# Fitting a nanobody to the strands of a cyclic nucleotide-binding domain

A site built largely from beta strands poses an awkward chemical problem. Valines lie close to polar side chains, backbone groups and charged residues, so a binder has to cover the greasy spots without depriving their neighbors of hydrogen bonds. The target here is a cyclic nucleotide-binding domain-containing protein from Actinomycetes, and the binder is a 119-residue nanobody.

Target sequence: MRARDLFGEGTPFAGLAESHLEVLARAAREVSFAEGQRLFEEGAPAVGCWVVRRGCVAVDTVLPGQAPGVVQTLGPGQVVGWSWLVPPYRWHFGAVAVTPTLAVELDTEQLRAWAEHDPSFGYPVAMTLLATLLERLQATRARLLDLYGRPHER

Starting nanobody: QVKLQESGGGLVQPGGSLRLSCASSVPVSRIDFMGWYRQAPGKQRELVAGIYSNGQTDYADSVKGRFTISRDDAKNTVFLQMNSLTTEDTAVYYCNAIIIVGGKLERYWGQGTQVTVSS

Backbone model:
Amino acid sequence: MRARDLFGEGTPFAGLAESHLEVLARAAREVSFAEGQRLFEEGAPAVGCWVVRRGCVAVDTVLPGQAPGVVQTLGPGQVVGWSWLVPPYRWHFGAVAVTPTLAVELDTEQLRAWAEHDPSFGYPVAMTLLATLLERLQATRARLLDLYGRPHER
Amino acid sequence: QVKLQESGGGLVQPGGSLRLSCASSVPVSRIDFMGWYRQAPGKQRELVAGIYSNGQTDYADSVKGRFTISRDDAKNTVFLQMNSLTTEDTAVYYCNAIIIVGGKLERYWGQGTQVTVSS
């Protein structure tokens, strides 16, 4: 019930079994970020994972000698931070709150420990995050094509 | 340069309804976040309702169940339907858009439209 409130419809986790949602909920706490507050820096150790409840989070990357380049925004229901699942467990991008943001933070040390000990939990969670990453890859590809002047519906 | 134009404000009695519109000079489908803010005299500007690029919406607690934000991609317009209005809703309402332009995050405001709830 409370797990469904945190990870239900509109999140990538909605399709997980109830028992798996309860495990996620035990690793969860609500956190807030002020406008302009950085969630994490590119290249830092990847600790934490967030599901946005309210607000807008920009994903950015370092551009030498320039302000960071914003590659996408993430809003309610979307997951911020997946690099904790894959070696070398360092953030591939940075993330910053663009508006006041309320999120559910997952304890990724705890999640990785459970996933390592129980593949019946670890596999569905990893597949869920992989599907999220694929969606983001497709969205980035579409934005790239639009930047070069191609209509997005070719 | 994104331009936002609000309309639909006015004078209404308590319990009445208004529909605000915000027309955008760029396709609203390209905008990452659009929101309605309001500012009553002597108060800080507050976010009232927002709509995200994925279509999900968010509302201030004071307006939940009474206000509905929506968008119409064909008209390049975002709407705020305001029902069951009270005198506490009296404010200037501003449209706001956040969009990524050339790898930079840009924020734009309209000029505002007055909503007055009074008997």

Every structure is computed, and each effect on binding is a prediction model's judgment of the interface, not a measurement. Residues are numbered sequentially along each chain, without an antibody numbering scheme. All mutations are in the binder, and each variant is compared with the incumbent, the best design up to that point.

## The CDR2 rim and the CDR3 loop

Q: What does Q56L do in CDR2, where the binder's Gln56 rests against target Pro76?

A: The modelled interaction stays about the same, and the starting design remains the incumbent. Leu56 lies against the same proline. The ring probably needs only a little hydrocarbon beside it, which either side chain can supply.

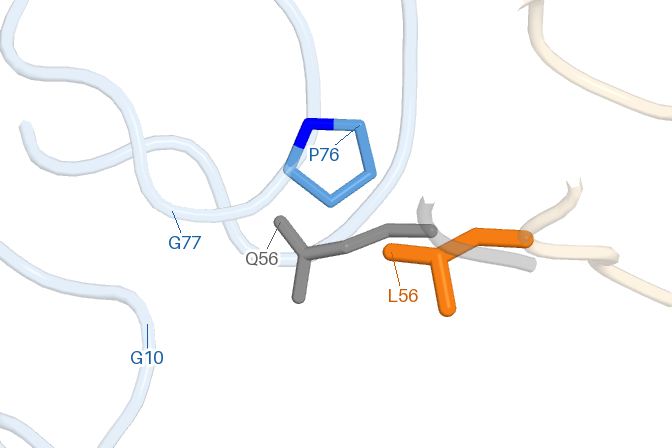
Q56L near target Gly10, Pro76 and Gly77, with the old side chain in gray, the new one in orange and target residues in blue. Each close-up shows one of several predicted models, with close polar atoms joined by dashes; a bond that most other predictions lack is treated as absent in the text.

Q: The binder's Ile100, in CDR3, lies across target Val70, Gln72 and Thr73. How does I100L fare?

A: This variant is more likely to bind, by the model, and becomes the incumbent. Leu100 keeps Val70 and Gln72 but gives up Thr73, so added contact does not explain the gain. Leucine branches one carbon farther from the backbone than isoleucine, and that shape may sit more comfortably on the strand.

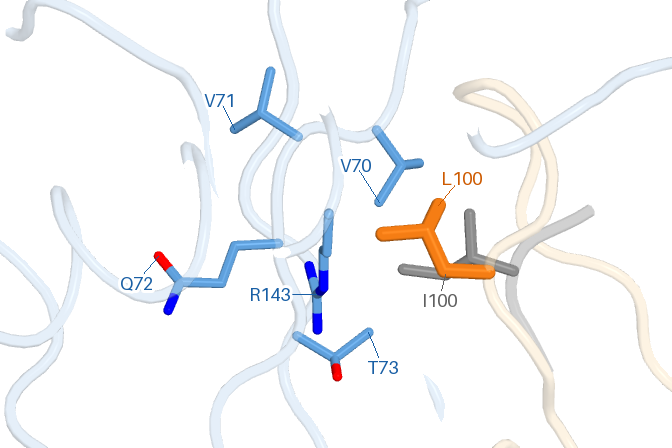
I100L with target Val70, Val71, Gln72, Thr73 and Arg143.

Q: In this incumbent, Gln56 only grazes target Gly10 and Pro76. What comes of Q56V?

A: The variant performs about equally in silico and is not kept. Val56 settles against Pro76. With glutamine, leucine and valine all comparable, this rim position seems to contribute little through its side chain.

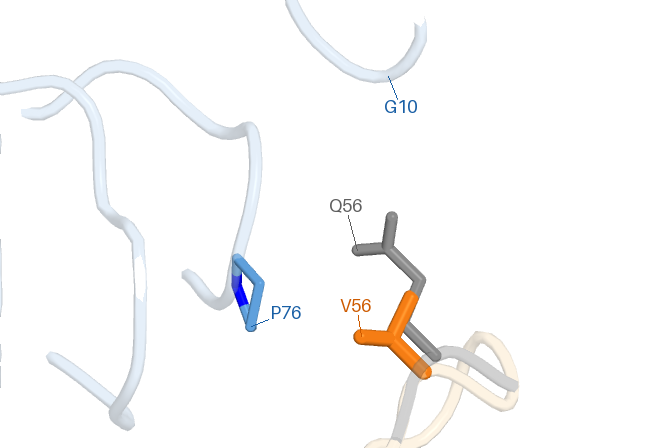
Q56V beside target Gly10 and Pro76.

Q: Gly103 in CDR3 makes a backbone-to-backbone hydrogen bond with target Val70. What happens with G103L?

A: The modelled interaction gets stronger, and Leu103 is carried forward with Leu100. The backbone bond survives, and the new side chain covers target Gly69. The binder's Gly102 gains a backbone hydrogen bond to target Arg143, while its Tyr59 loses one to target Arg54. Leucine plausibly adds nonpolar contact and steadies a loop that glycine leaves flexible.

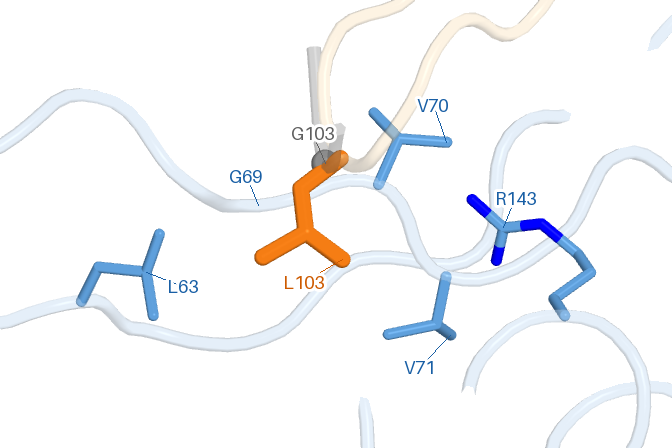
G103L among target Leu63, Gly69, Val70, Val71 and Arg143.

Q: Nearby in CDR3, Val101 has no lasting contact with the target. What is the effect of V101L?

A: Predicted binding is essentially unchanged, so valine stays. Leu101 finds no steady partner either, and the contact between binder Ile98 and target Val98 drops out without evident cost. Extra hydrocarbon presumably offers little when there is no surface to bury it against.

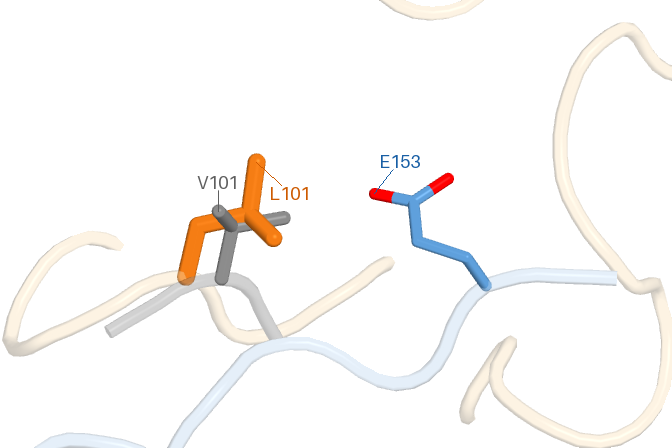
V101L with target Glu153.

## The sheet face and its charged border

Q: Tyr52 in CDR2 hydrogen-bonds to the backbone of target Gly55 and lies against Gly55 and Pro76. How does Y52R compare?

A: It is about as likely to bind, by the model, and the incumbent stands. Arg52 lies along target Leu74 and Gly75 instead. The binder gains hydrogen bonds from Gln56 to the Pro76 backbone, from Asp58 to the Gly55 backbone, and from the Tyr59 backbone to Arg54. However, its Asp32 lets go of target Thr73, and Asp58 loses its salt bridge with Arg54. These gains and losses appear to cancel.

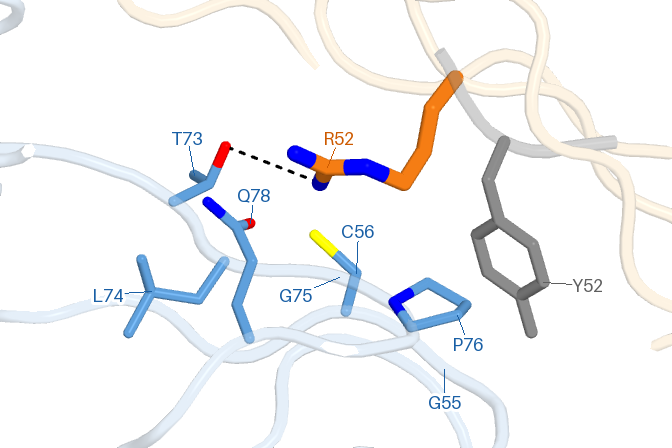
Y52R with target Gly55, Thr73, Leu74, Gly75 and Pro76.

Q: The binder's Ile98, in CDR3, meets the target's Val98. What follows from I98L?

A: The variant outperforms the incumbent in silico and replaces it, adding Leu98 to Leu100 and Leu103. Leu98 touches the same valine, but binder Leu103 now also reaches target Val71, and binder Leu105 reaches target Thr73. The new shape may let the whole loop seat more snugly. That apparently outweighs any repulsion from binder Arg30, which comes close to target Arg150.

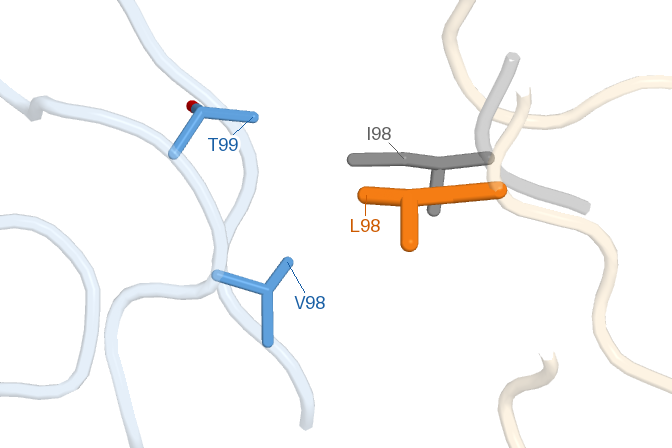
I98L next to target Val98 and Thr99.

Q: Asp58 in CDR2 lies against target Arg54 and forms a salt bridge with it. What does D58E do?

A: The modelled interaction gets weaker, and aspartate is retained. Glu58 still touches Arg54 but trades the salt bridge for a hydrogen bond to the target's Gly55 backbone. Binder Phe33, Tyr37 and Leu98 also lose their contacts with target Thr99, Glu35 and Val98, respectively. The longer side chain may shift how the nanobody sits. Since Y52R loses the same salt bridge at no net cost, these wider losses may matter as much.

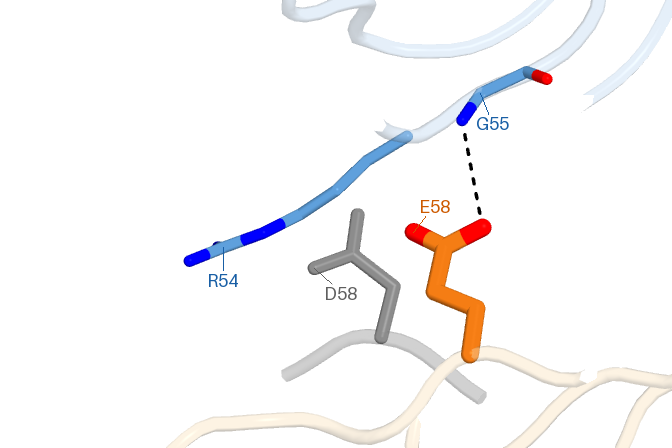
D58E with target Arg54 and Gly55.

Q: Binder Leu98 rests on target Val98. How does the design respond to L98F?

A: It underperforms in silico, so Leu98 stays. Phe98 still touches the valine, but binder Arg107 loses its hydrogen bond to that residue's backbone. The ring probably crowds this corner without finding another partner. Of the hydrophobic residues tried here, leucine seems the best fit.

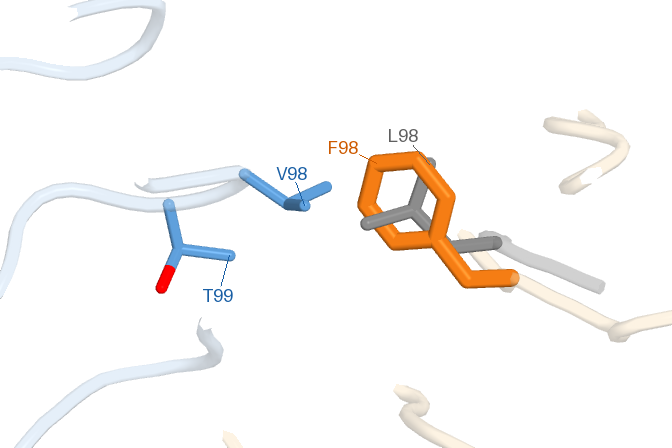
L98F next to target Val98 and Thr99.

## CDR3 from tip to base

Q: Binder Val101 still has no steady target contact. What does V101L do now that Leu98 is in place?

A: Again the modelled interaction holds roughly level, and the mutation is dropped. Leu101 remains unengaged. The same result in both backgrounds suggests that this side chain lies outside the working interface.

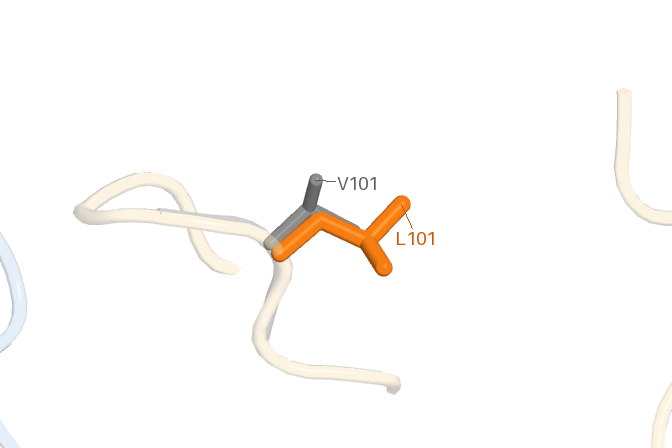
V101L, with no target residue near enough to be drawn.

Q: Binder Leu100 now lies against target Val70, Gln72 and Arg143. What is the result of L100E?

A: The variant is far less likely to bind, by the model, and is set aside. Glu100 forms a salt bridge with Arg143 and a hydrogen bond to target Thr73, while binder Phe33 and Tyr52 pick up target Cys56. But position 100 no longer covers Val70 and Gln72, binder Asp32 loses its hydrogen bond to Thr73, and binder Leu103 and Leu105 leave target Val71 and Thr73. The ion pair probably cannot repay the lost packing and the cost of stripping water from a carboxylate.

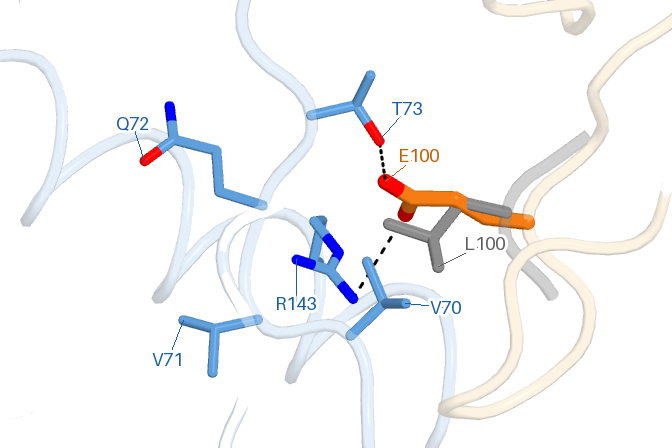
L100E with target Val70, Val71, Gln72, Thr73 and Arg143.

Q: At the base of CDR3, Arg107 forms a salt bridge with target Glu35 and a hydrogen bond to the backbone of target Val98. How does R107Y turn out?

A: The modelled interaction gets much weaker, and arginine stays. Tyr107 merely brushes Val98, and binder Tyr37 loses its own hydrogen bond to Glu35. Easing the close approach of binder Arg30 to target Arg150 does not compensate. Arginine's long, positively charged side chain likely anchors this corner by serving a carboxylate and a backbone carbonyl together, which tyrosine does not reproduce.

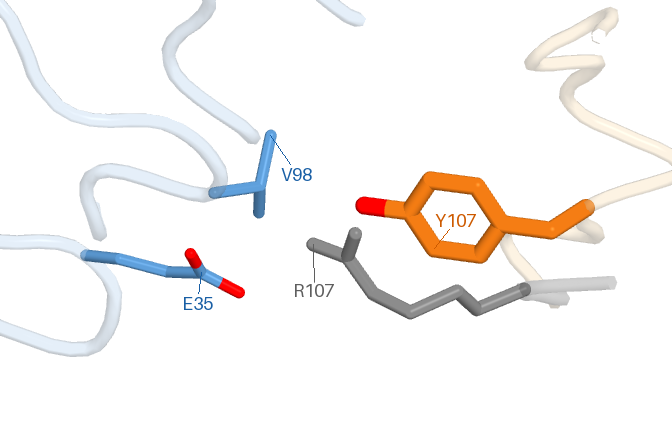
R107Y with target Glu35 and Val98.

Q: What happens when L100F replaces the leucine that covers target Val70, Gln72 and Arg143?

A: The variant underperforms by a wide margin in silico, and the incumbent holds. Phe100 keeps those contacts and adds target Thr73, but its neighbors suffer. Binder Asp32 stops packing against Thr73, Gly102 loses its backbone bond to Arg143, and Leu103 comes off target Gly69. The rigid ring seems to make room for itself by displacing the loop.

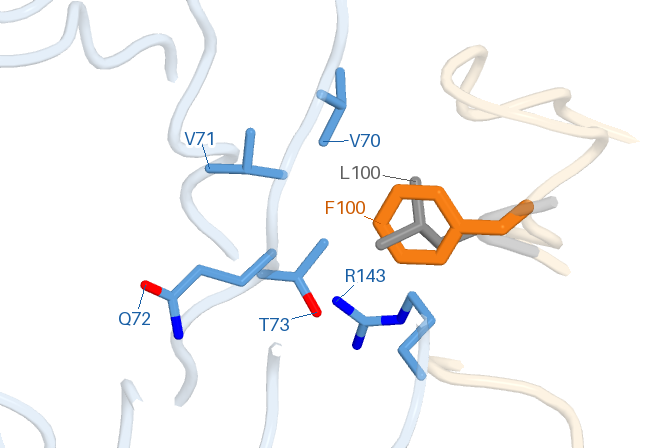
L100F with target Val70, Val71, Gln72, Thr73 and Arg143.

Q: Starting from the same Leu100 and the same contacts, what does L100Y give?

A: This design is much less likely to bind, by the model, so leucine remains. Tyr100 lies against target Arg143 and hydrogen-bonds to it and to the target's Val71 backbone, while binder Leu103 reaches target Leu144. Yet position 100 leaves Val70 and Gln72, and binder Asp32, Gly102 and Leu103 lose the same contacts as with phenylalanine. That shared pattern points to the ring's bulk as the likely problem.

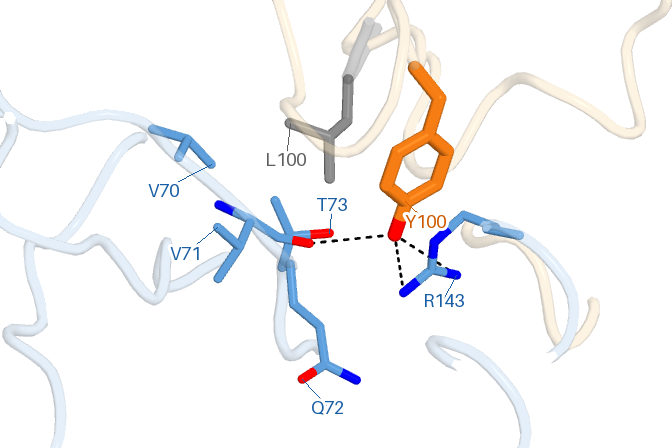
L100Y with target Val70, Val71, Gln72, Thr73 and Arg143.

Q: Binder Leu103 covers target Gly69 and Val71 while its backbone pairs with target Val70. Where does L103R lead?

A: The modelled interaction weakens, and the mutation is not adopted. Arg103 preserves the backbone bond but loses the side-chain packing and gains no charged partner. Since glycine also trails leucine here, the advantage probably lies in nonpolar contact with the strand.

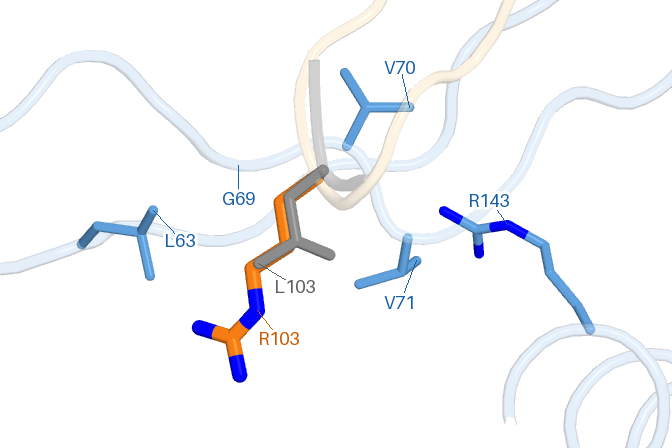
L103R among target Leu63, Gly69, Val70, Val71 and Arg143.

## The whole interface

The best design overall carries I98L/I100L/G103L. It far outperforms the starting nanobody in silico, and its interface is predicted with confidence.

Final nanobody: QVKLQESGGGLVQPGGSLRLSCASSVPVSRIDFMGWYRQAPGKQRELVAGIYSNGQTDYADSVKGRFTISRDDAKNTVFLQMNSLTTEDTAVYYCNALILVGLKLERYWGQGTQVTVSS

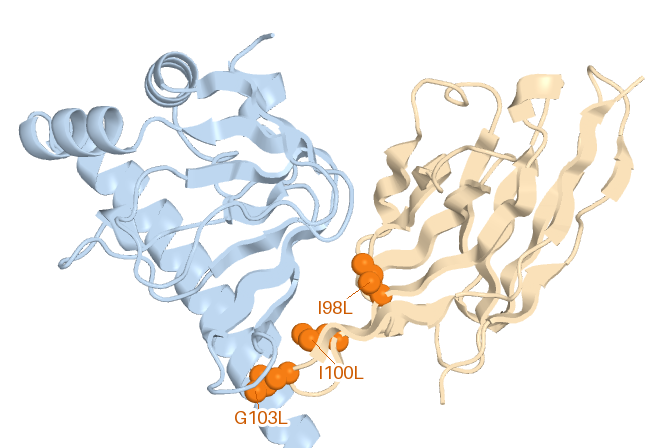
The final complex, with the target in pale blue, the binder in pale orange and the side chains that differ from the start as orange spheres.

The predictions favor a CDR3 that lays medium-sized aliphatic side chains over the target's strands. Binder Leu98 meets target Val98, Leu100 covers Val70, Gln72 and Arg143, and Leu103 covers Gly69 and Val71 while pairing with the Val70 backbone. Binder Leu105, which is never varied, spans target Val70, Thr73 and Val98.

Around that patch, they favor charged partners of suitable reach: binder Arg107 for target Glu35 and the Val98 backbone, and the short Asp58 for target Arg54. Binder positions 52, 56 and 101 tolerate the substitutions tried but gain nothing from them.

The changes to avoid, by these predictions, are aromatic rings at binder positions 98, 100 and 107, glutamate at 58 or 100, and arginine at 103. On this surface, a new hydrogen bond or salt bridge appears to be worth little if it unsettles the packing around it.